# Side-chain replacements in a minibinder against a head-tail adaptor

The starting design was an 88-residue helical minibinder that lay across several strands of its target, a head-tail adaptor from Hyphomicrobiales. All structures and binding effects described here came from structure prediction, with nothing measured in a laboratory.

Target sequence: MTRPMTRPVTRPGRLSQRMVWERPVTAPDGLGGETTTYLPIGHVWADLRPGTARDVALGEGRVGEVTHEIFVRREVGLAAGDRLRLGARVFLCVICHDPDASGRFTRAEAVEEV

Starting binder sequence: GGGEKMTAKEALLLGAEVFKELLENEGKVSPEIMKRAVARIEEILRKNPEAFKLIMKVYTEAGEKPFAEMSEEAREIVREMLRLQKQQ

A model of the two together, with the target as the first chain:
């Protein structure tokens, strides 16, 4: 069976998870390098879905496994490198794109951090 | 230079201004607002690393929990930020 070329997009009514959106900020670590910390931007409504597992590069030679898809409205401005939190669950957004060319949503491929 | 240092009070006020702008634009943080917020937080880090640590503790806890559930240290910093903003 051939899969559709485009996946069904989300809808406003499916953006039911209130997640905390965070943006990376770099800081010197006192040892000549930098560390990343995260600035909480605010809350966003998201459609959080289990995704097909696959490996992606996280930078610095690390590899992570994409575990979820997360949809938000395009106006949120979610970008690759951002984090989304749902309680203790943390999701690193590794790829962000327009899932259906409509300009209404951003789809993130996310790695859940343990 | 010699004028590059930032006092703890100045750092807290700038941090409070970032927090206020992000709250006022929750759900619609433009790229310009985001760039300004990040740049300001990084400036605080450069000019007063100790104040940066306190401000980031507040931002982290406030993103995770309501004020009443925040640590005593974080709540005191929030109170000080609010007092400084009222003095403007």

The binder's first helix placed L22 against target I41. In the following loop, E26 hydrogen-bonded to target H43, and V29 rested on target W21 and I41. The second helix set M34, V38, I41, E42 and L45 along the target strand running from W21 to A27 and over neighboring L39 and I41. From the third helix, F52, M56 and Y59 covered target T37, L39 and P40, while E64 formed a salt bridge with target R85.

Every replacement was made in the binder, and each mutant was compared with its parent, the best design up to that point.

1. L45K/G63S changed a second-helix leucine that rested on target A27 and a third-helix glycine that grazed target V20 and H43. Binding was expected to fall far below the parent's. The mutant could not be placed reliably on the target. Putting a charge at a nonpolar contact may have been costly, but this pair did not separate the two replacements.

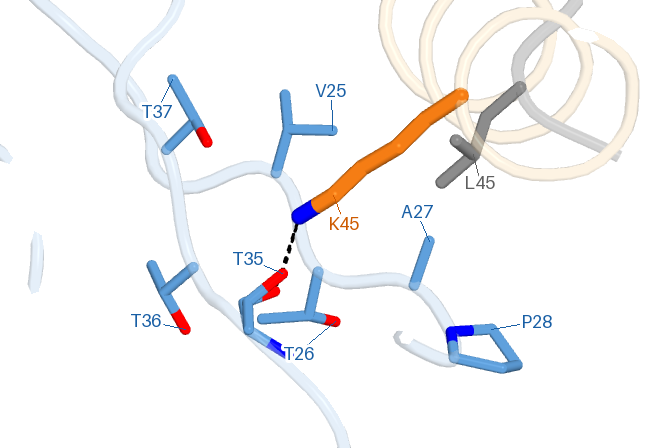
L45K near target V25, A27 and T37, with the old side chain in gray, the new one in orange and target residues in blue. These views use one predicted model apiece and draw its polar contacts as dashes; the discussion ignores those that don't recur across predictions.

2. E64R reversed the charge of the third-helix glutamate that paired with target R85. Predicted affinity was much lower than the parent's, and no dependable bound arrangement emerged. The likely reason was that an attraction between opposite charges had become a repulsion between two arginines.

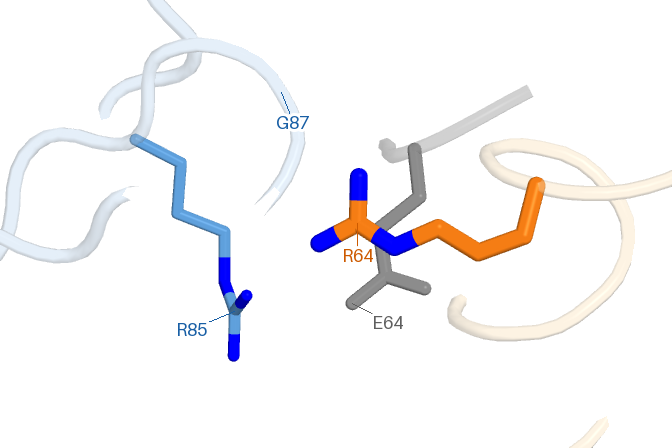
E64R beside target R85 and G87, with the mutant overlaid on the parent's pose.

3. G27M put a long side chain on a loop glycine that only brushed target E75. In silico, affinity dropped sharply, and the binder's position became uncertain. So faint a contact did not explain the loss. Glycine allows backbone angles that other residues resist, and the loop may have needed that freedom.

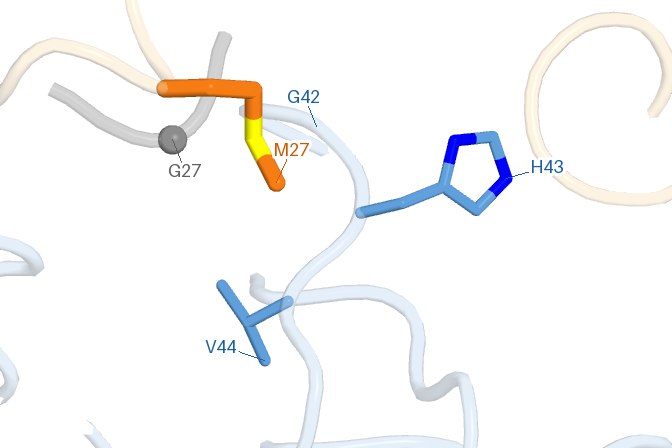
G27M with target G42, H43 and V44.

4. F52L/E64Y altered two third-helix residues, the phenylalanine against target T37 and the glutamate paired with target R85. The modelled complex formed far less readily, with no trustworthy geometry. Leucine offers less surface than phenylalanine, and neutral tyrosine cannot make a salt bridge, so either could have contributed.

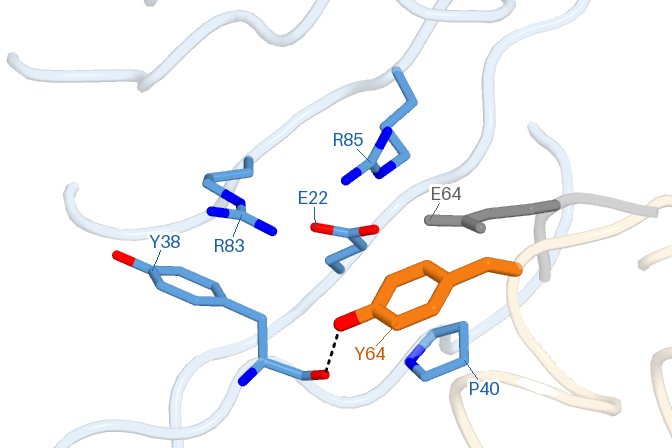
E64Y among target Y38, P40, R83 and R85.

5. E26Q removed the charge from the loop glutamate that lay against target G42 and H43 and hydrogen-bonded to the histidine's backbone and side chain. The computed effect was unfavorable for binding. Glutamine only skimmed those residues, and the bridge from binder E64 to target R85 also disappeared. An amide has nearly the shape of a carboxylate but is a weaker hydrogen-bond acceptor, which may have loosened the loop.

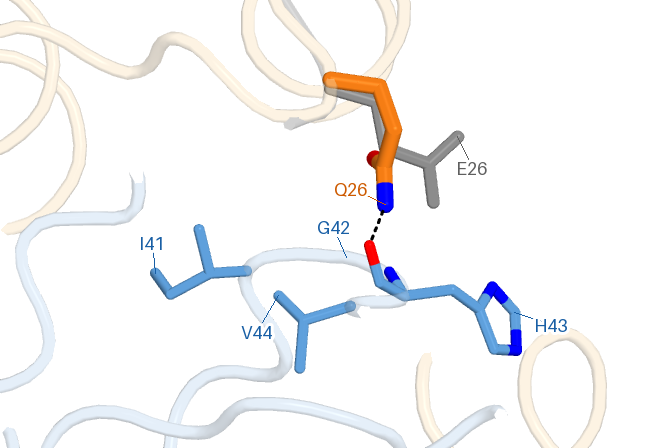
E26Q next to target G42 and H43.

6. E42D/Y59N shortened the second-helix glutamate that touched target V25 and hydrogen-bonded to T26, along with the third-helix tyrosine covering target L39 and P40. Binding was expected to decrease greatly, and the mutant had no well-defined placement. Losing the aromatic cover was a plausible cause, although aspartate's shorter reach could also have mattered.

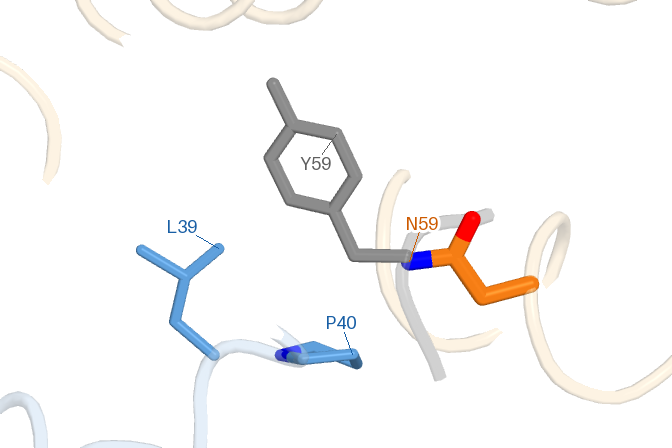
Y59N by target L39 and P40, with the mutant superimposed on the parent's pose.

7. E26S/V38Y replaced the loop glutamate bonded to target H43 and a second-helix valine resting on target V25. Predicted affinity came out far below the parent's, without a reliable structure of the complex. Serine may have been too short to keep the hydrogen bonds, or tyrosine too large for the valine's space.

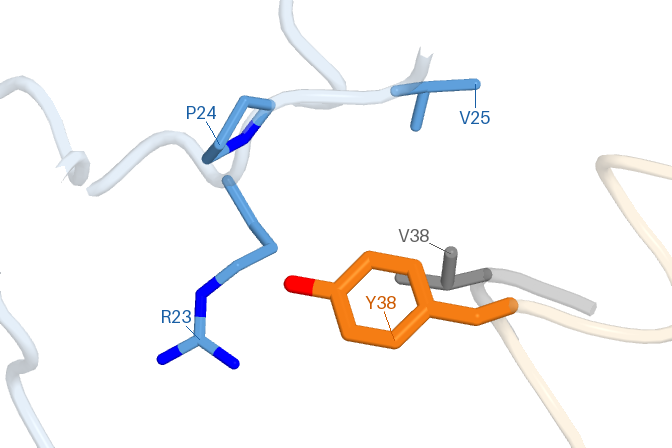
V38Y near target R23, P24 and V25, shown in the parent's pose.

8. V29W enlarged the loop valine that sat against target W21 and I41. In silico, affinity rose, and this mutant became the parent. Tryptophan kept both contacts and extended to target G42 and V44, although binder E26 lost its contact with G42 and its hydrogen bond to the target H43 side chain. The broad ring probably buried enough extra surface to outweigh those losses.

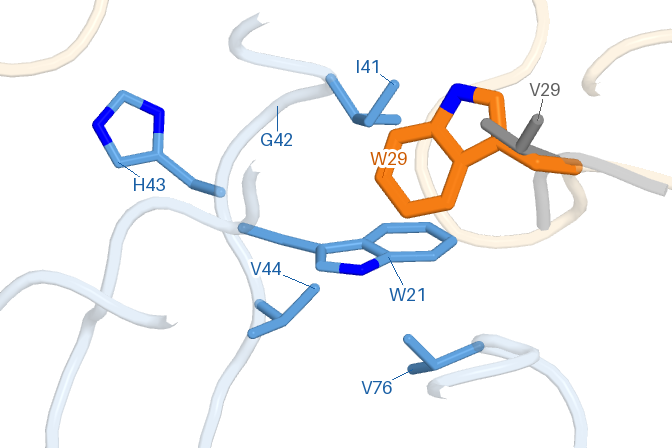
V29W with target W21, I41, G42 and V44.

9. Y59F removed the hydroxyl from the third-helix tyrosine, which in the new parent rested only on target P40. The complex was predicted to form far more readily, and Y59F was carried forward alongside V29W. Phenylalanine covered both L39 and P40 of the target. Without a polar group needing water or a partner, the ring could presumably settle better onto this nonpolar patch.

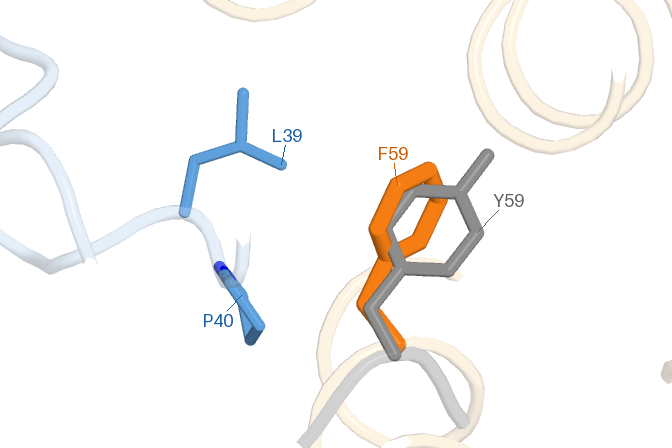
Y59F beside target L39 and P40.

10. M34N/V38M changed two second-helix residues, a methionine against target W21, R23 and I41 and a valine now touching target R23 and V25. The computed effect on binding was strongly unfavorable, leaving the bound position unresolved. A polar amide seemed a poor match for target W21 and I41, though this mutant alone could not assign blame.

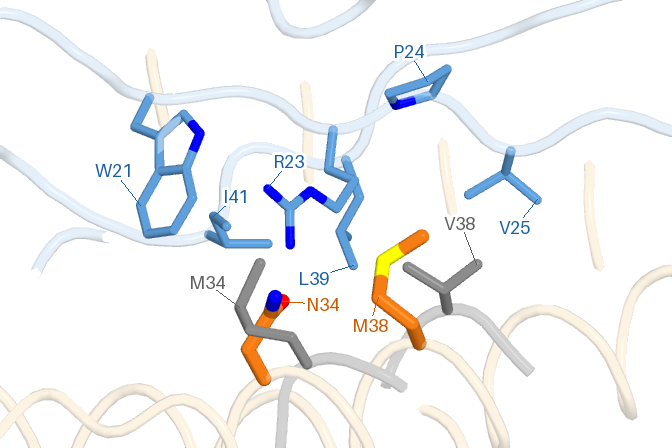
M34N/V38M among target W21, R23, V25 and I41.

11. L22M/E42H replaced the first-helix leucine on target I41 and the glutamate that lay along target V25 and T26, bonding to the latter's backbone. Binding was expected to weaken greatly, and no credible interface was available to inspect. Methionine's flexibility or the exchange of an acid for a ring might have been responsible.

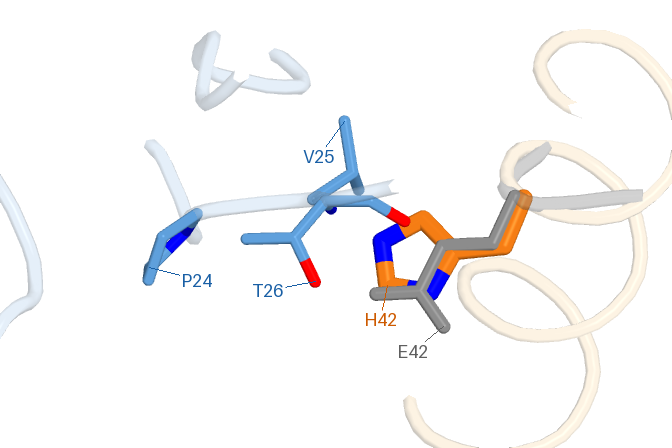
E42H near target P24, V25 and T26, with the mutant aligned to the parent's pose.

12. V38M, this time alone, lengthened the valine touching target R23 and V25. Predicted affinity was about the same, and the parent was retained. Methionine kept target R23 and traded V25 for L39. Binder E26 gained a salt bridge with target R18, while binder E42 let go of target T26. This tolerance suggested that the loss in mutant 10 came from M34N or from the combination.

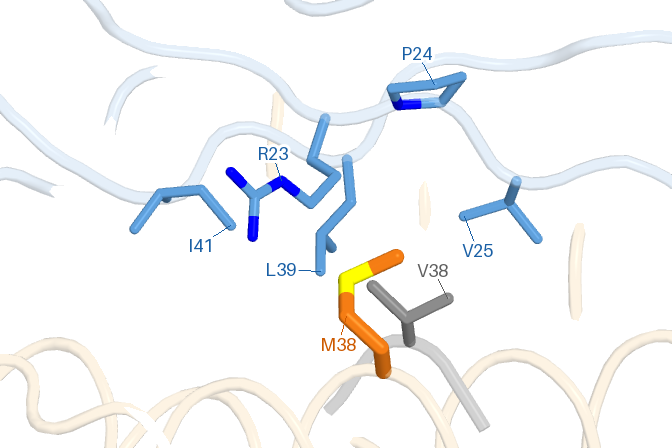
V38M with target R23, V25 and L39.

13. A37M extended a second-helix alanine that scarcely reached target L39. In silico, it lowered affinity. Methionine did settle against that leucine, and binder W29 gained a backbone hydrogen bond with target E75, but W29 lost target G42 and binder V38 lost target V25. The added bulk may have nudged neighboring residues out of their better positions.

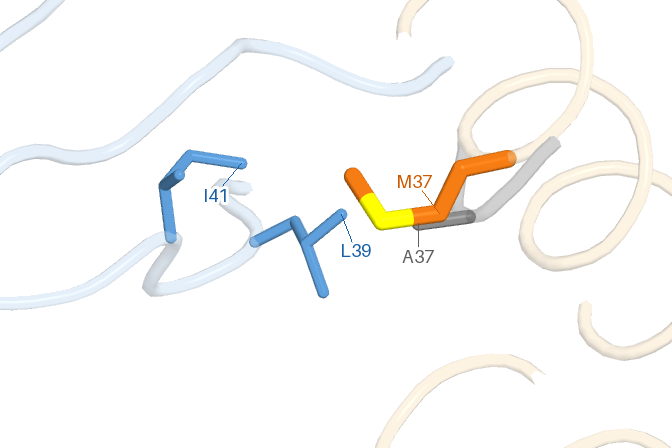
A37M next to target L39 and I41.

14. L45F put a ring in place of the second-helix leucine lying on target T26 and A27. The modelled complex formed about as readily, so leucine stayed. Phenylalanine preserved both contacts and added target T35. This end of the interface apparently had room for a larger nonpolar group but gained little from it.

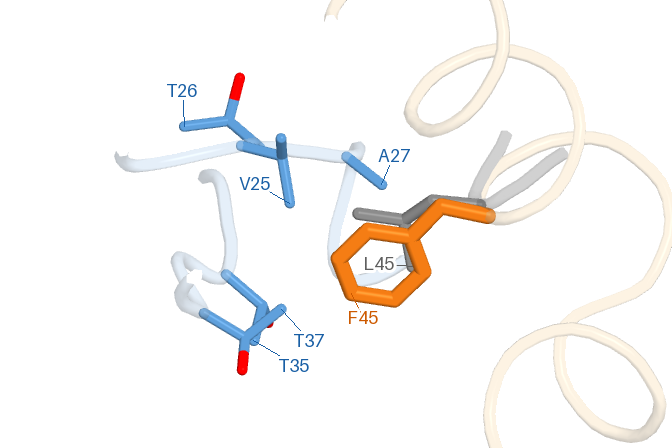
L45F by target T26, A27 and T35.

15. E42R reversed the charge of the glutamate that touched target V25 and T26 and bonded to the T26 backbone. The predicted effect was highly unfavorable for binding. Yet arginine kept those interactions and also reached target A27, while binder F52 lost contact with target V25. These small shifts did not explain so large a drop. Positive charge may have been unwelcome along a target strand that also carried R23.

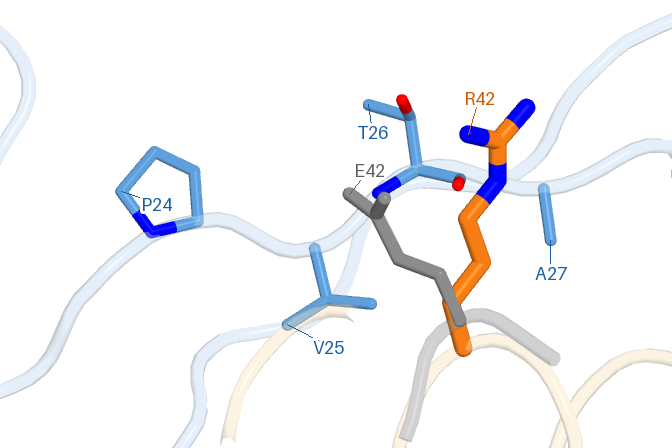
E42R alongside target V25, T26 and A27.

16. M34A/G63S trimmed the methionine against target W21, R23 and I41 and added a side chain to the glycine at the fringe of target V20 and H43. Binding was expected to increase, and both replacements entered the parent. Alanine kept the methionine's partners, and serine met target P40. Binder E26 hydrogen-bonded again to the backbone and side chain of target H43, while binder E42 lost target T26. The pair may have let the binder seat more snugly, but neither replacement was tested alone.

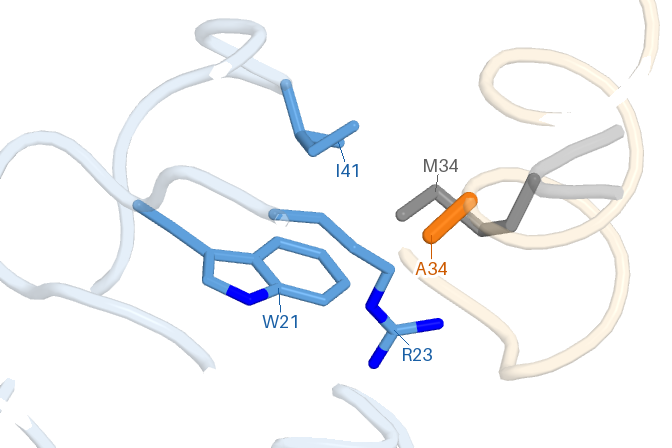
M34A facing target W21, R23 and I41.

17. F59I exchanged the ring over target L39 and P40 for a branched aliphatic side chain. Computed affinity was roughly level with the parent's, and phenylalanine was kept. Isoleucine touched the same residues, and binder E26 picked up a salt bridge with target R18. Taken with Y59F, this suggested that nonpolar character mattered more here than aromaticity.

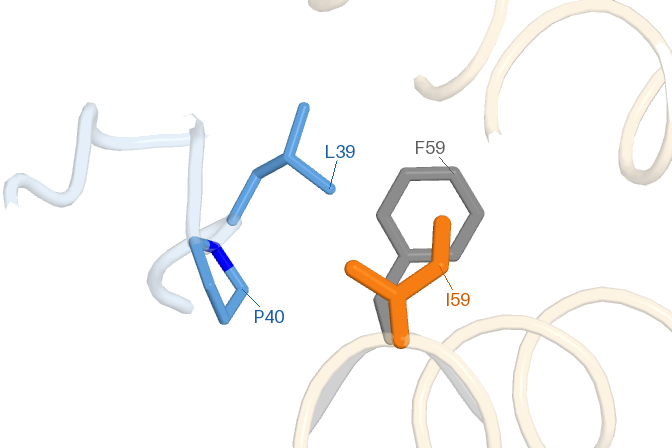
F59I against target L39 and P40.

18. A37E/I41F changed two second-helix residues, the alanine at the edge of target L39 and I41 and the binder's own I41, which rested on target V25 and L39. In silico, affinity fell steeply, and the binding geometry was left uncertain. Glutamate may have brought a charge too close to nonpolar surface, or phenylalanine may have crowded the interface.

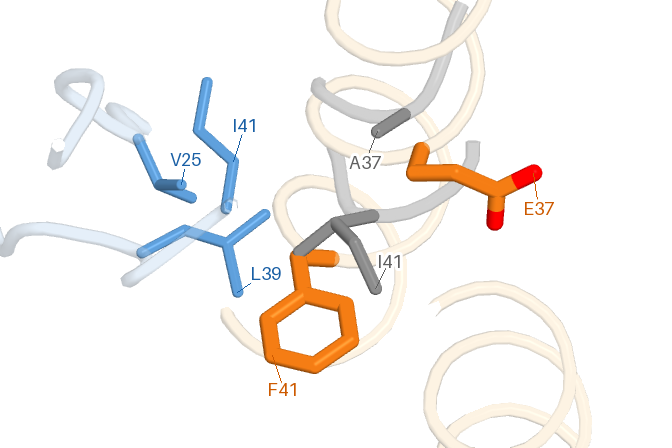
A37E/I41F with target V25, L39 and I41.

19. E26T/A34F shortened the glutamate bonded to target H43 and enlarged the alanine facing target W21, R23 and I41. The complex was predicted to form much less readily, with no convincing orientation for the binder. Threonine probably lacked the reach for the hydrogen bonds, and the ring may not have fitted, but their effects could not be separated.

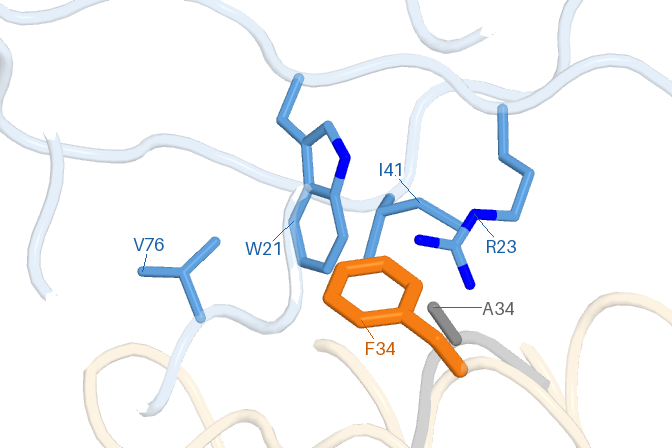
A34F near target W21, R23, I41 and V76, with the mutant placed in the parent's pose.

The best design overall was mutant 16, which carried V29W/M34A/Y59F/G63S and was predicted to bind far better than the starting design.

Final binder sequence: GGGEKMTAKEALLLGAEVFKELLENEGKWSPEIAKRAVARIEEILRKNPEAFKLIMKVFTEASEKPFAEMSEEAREIVREMLRLQKQQ

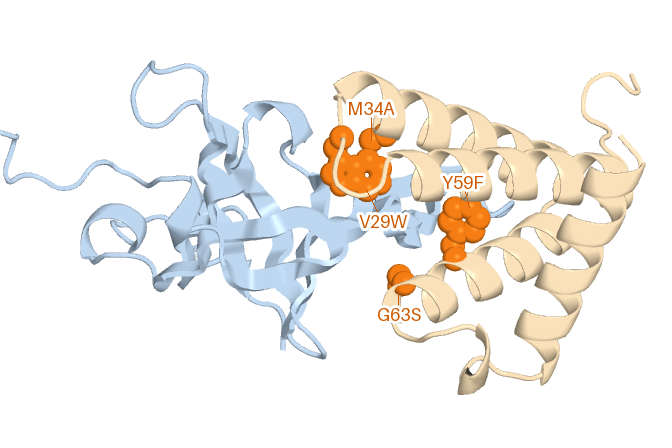
The whole final complex, with the target in pale blue, the binder in pale orange and side chains that differ from the start as orange spheres.

Against this target, the predictions favored well-fitted nonpolar cover over W21, V25, L39, P40 and I41. On the binder, that meant tryptophan at position 29, spreading over target W21 and I41, and phenylalanine or isoleucine at 59, over target L39 and P40. Alanine at 34 and serine at 63 were favored as a pair. Binder L22, P31, V38, I41, L45, F52 and M56 completed the nonpolar face, with methionine tolerated at 38 and phenylalanine at 45.

The predictions also favored two polar anchors on the binder, E26 for hydrogen bonds to target H43 and E64 for the salt bridge with target R85. Every mutant that replaced either fared worse. Binder G27 and E42 were worth keeping too, although neither was a main contact in the final complex.

The clearest things to avoid were arginine at binder position 42 or 64, methionine at 27 or 37, glutamine at 26 and tyrosine's hydroxyl at 59. Polar or charged residues at 34, 37 and 45, and large rings at 34, 38 and 41, were suspect as well, though they appeared only in double mutants. Touching more of the target did not by itself improve predicted binding, which seemed to depend on matching each patch in size and polarity.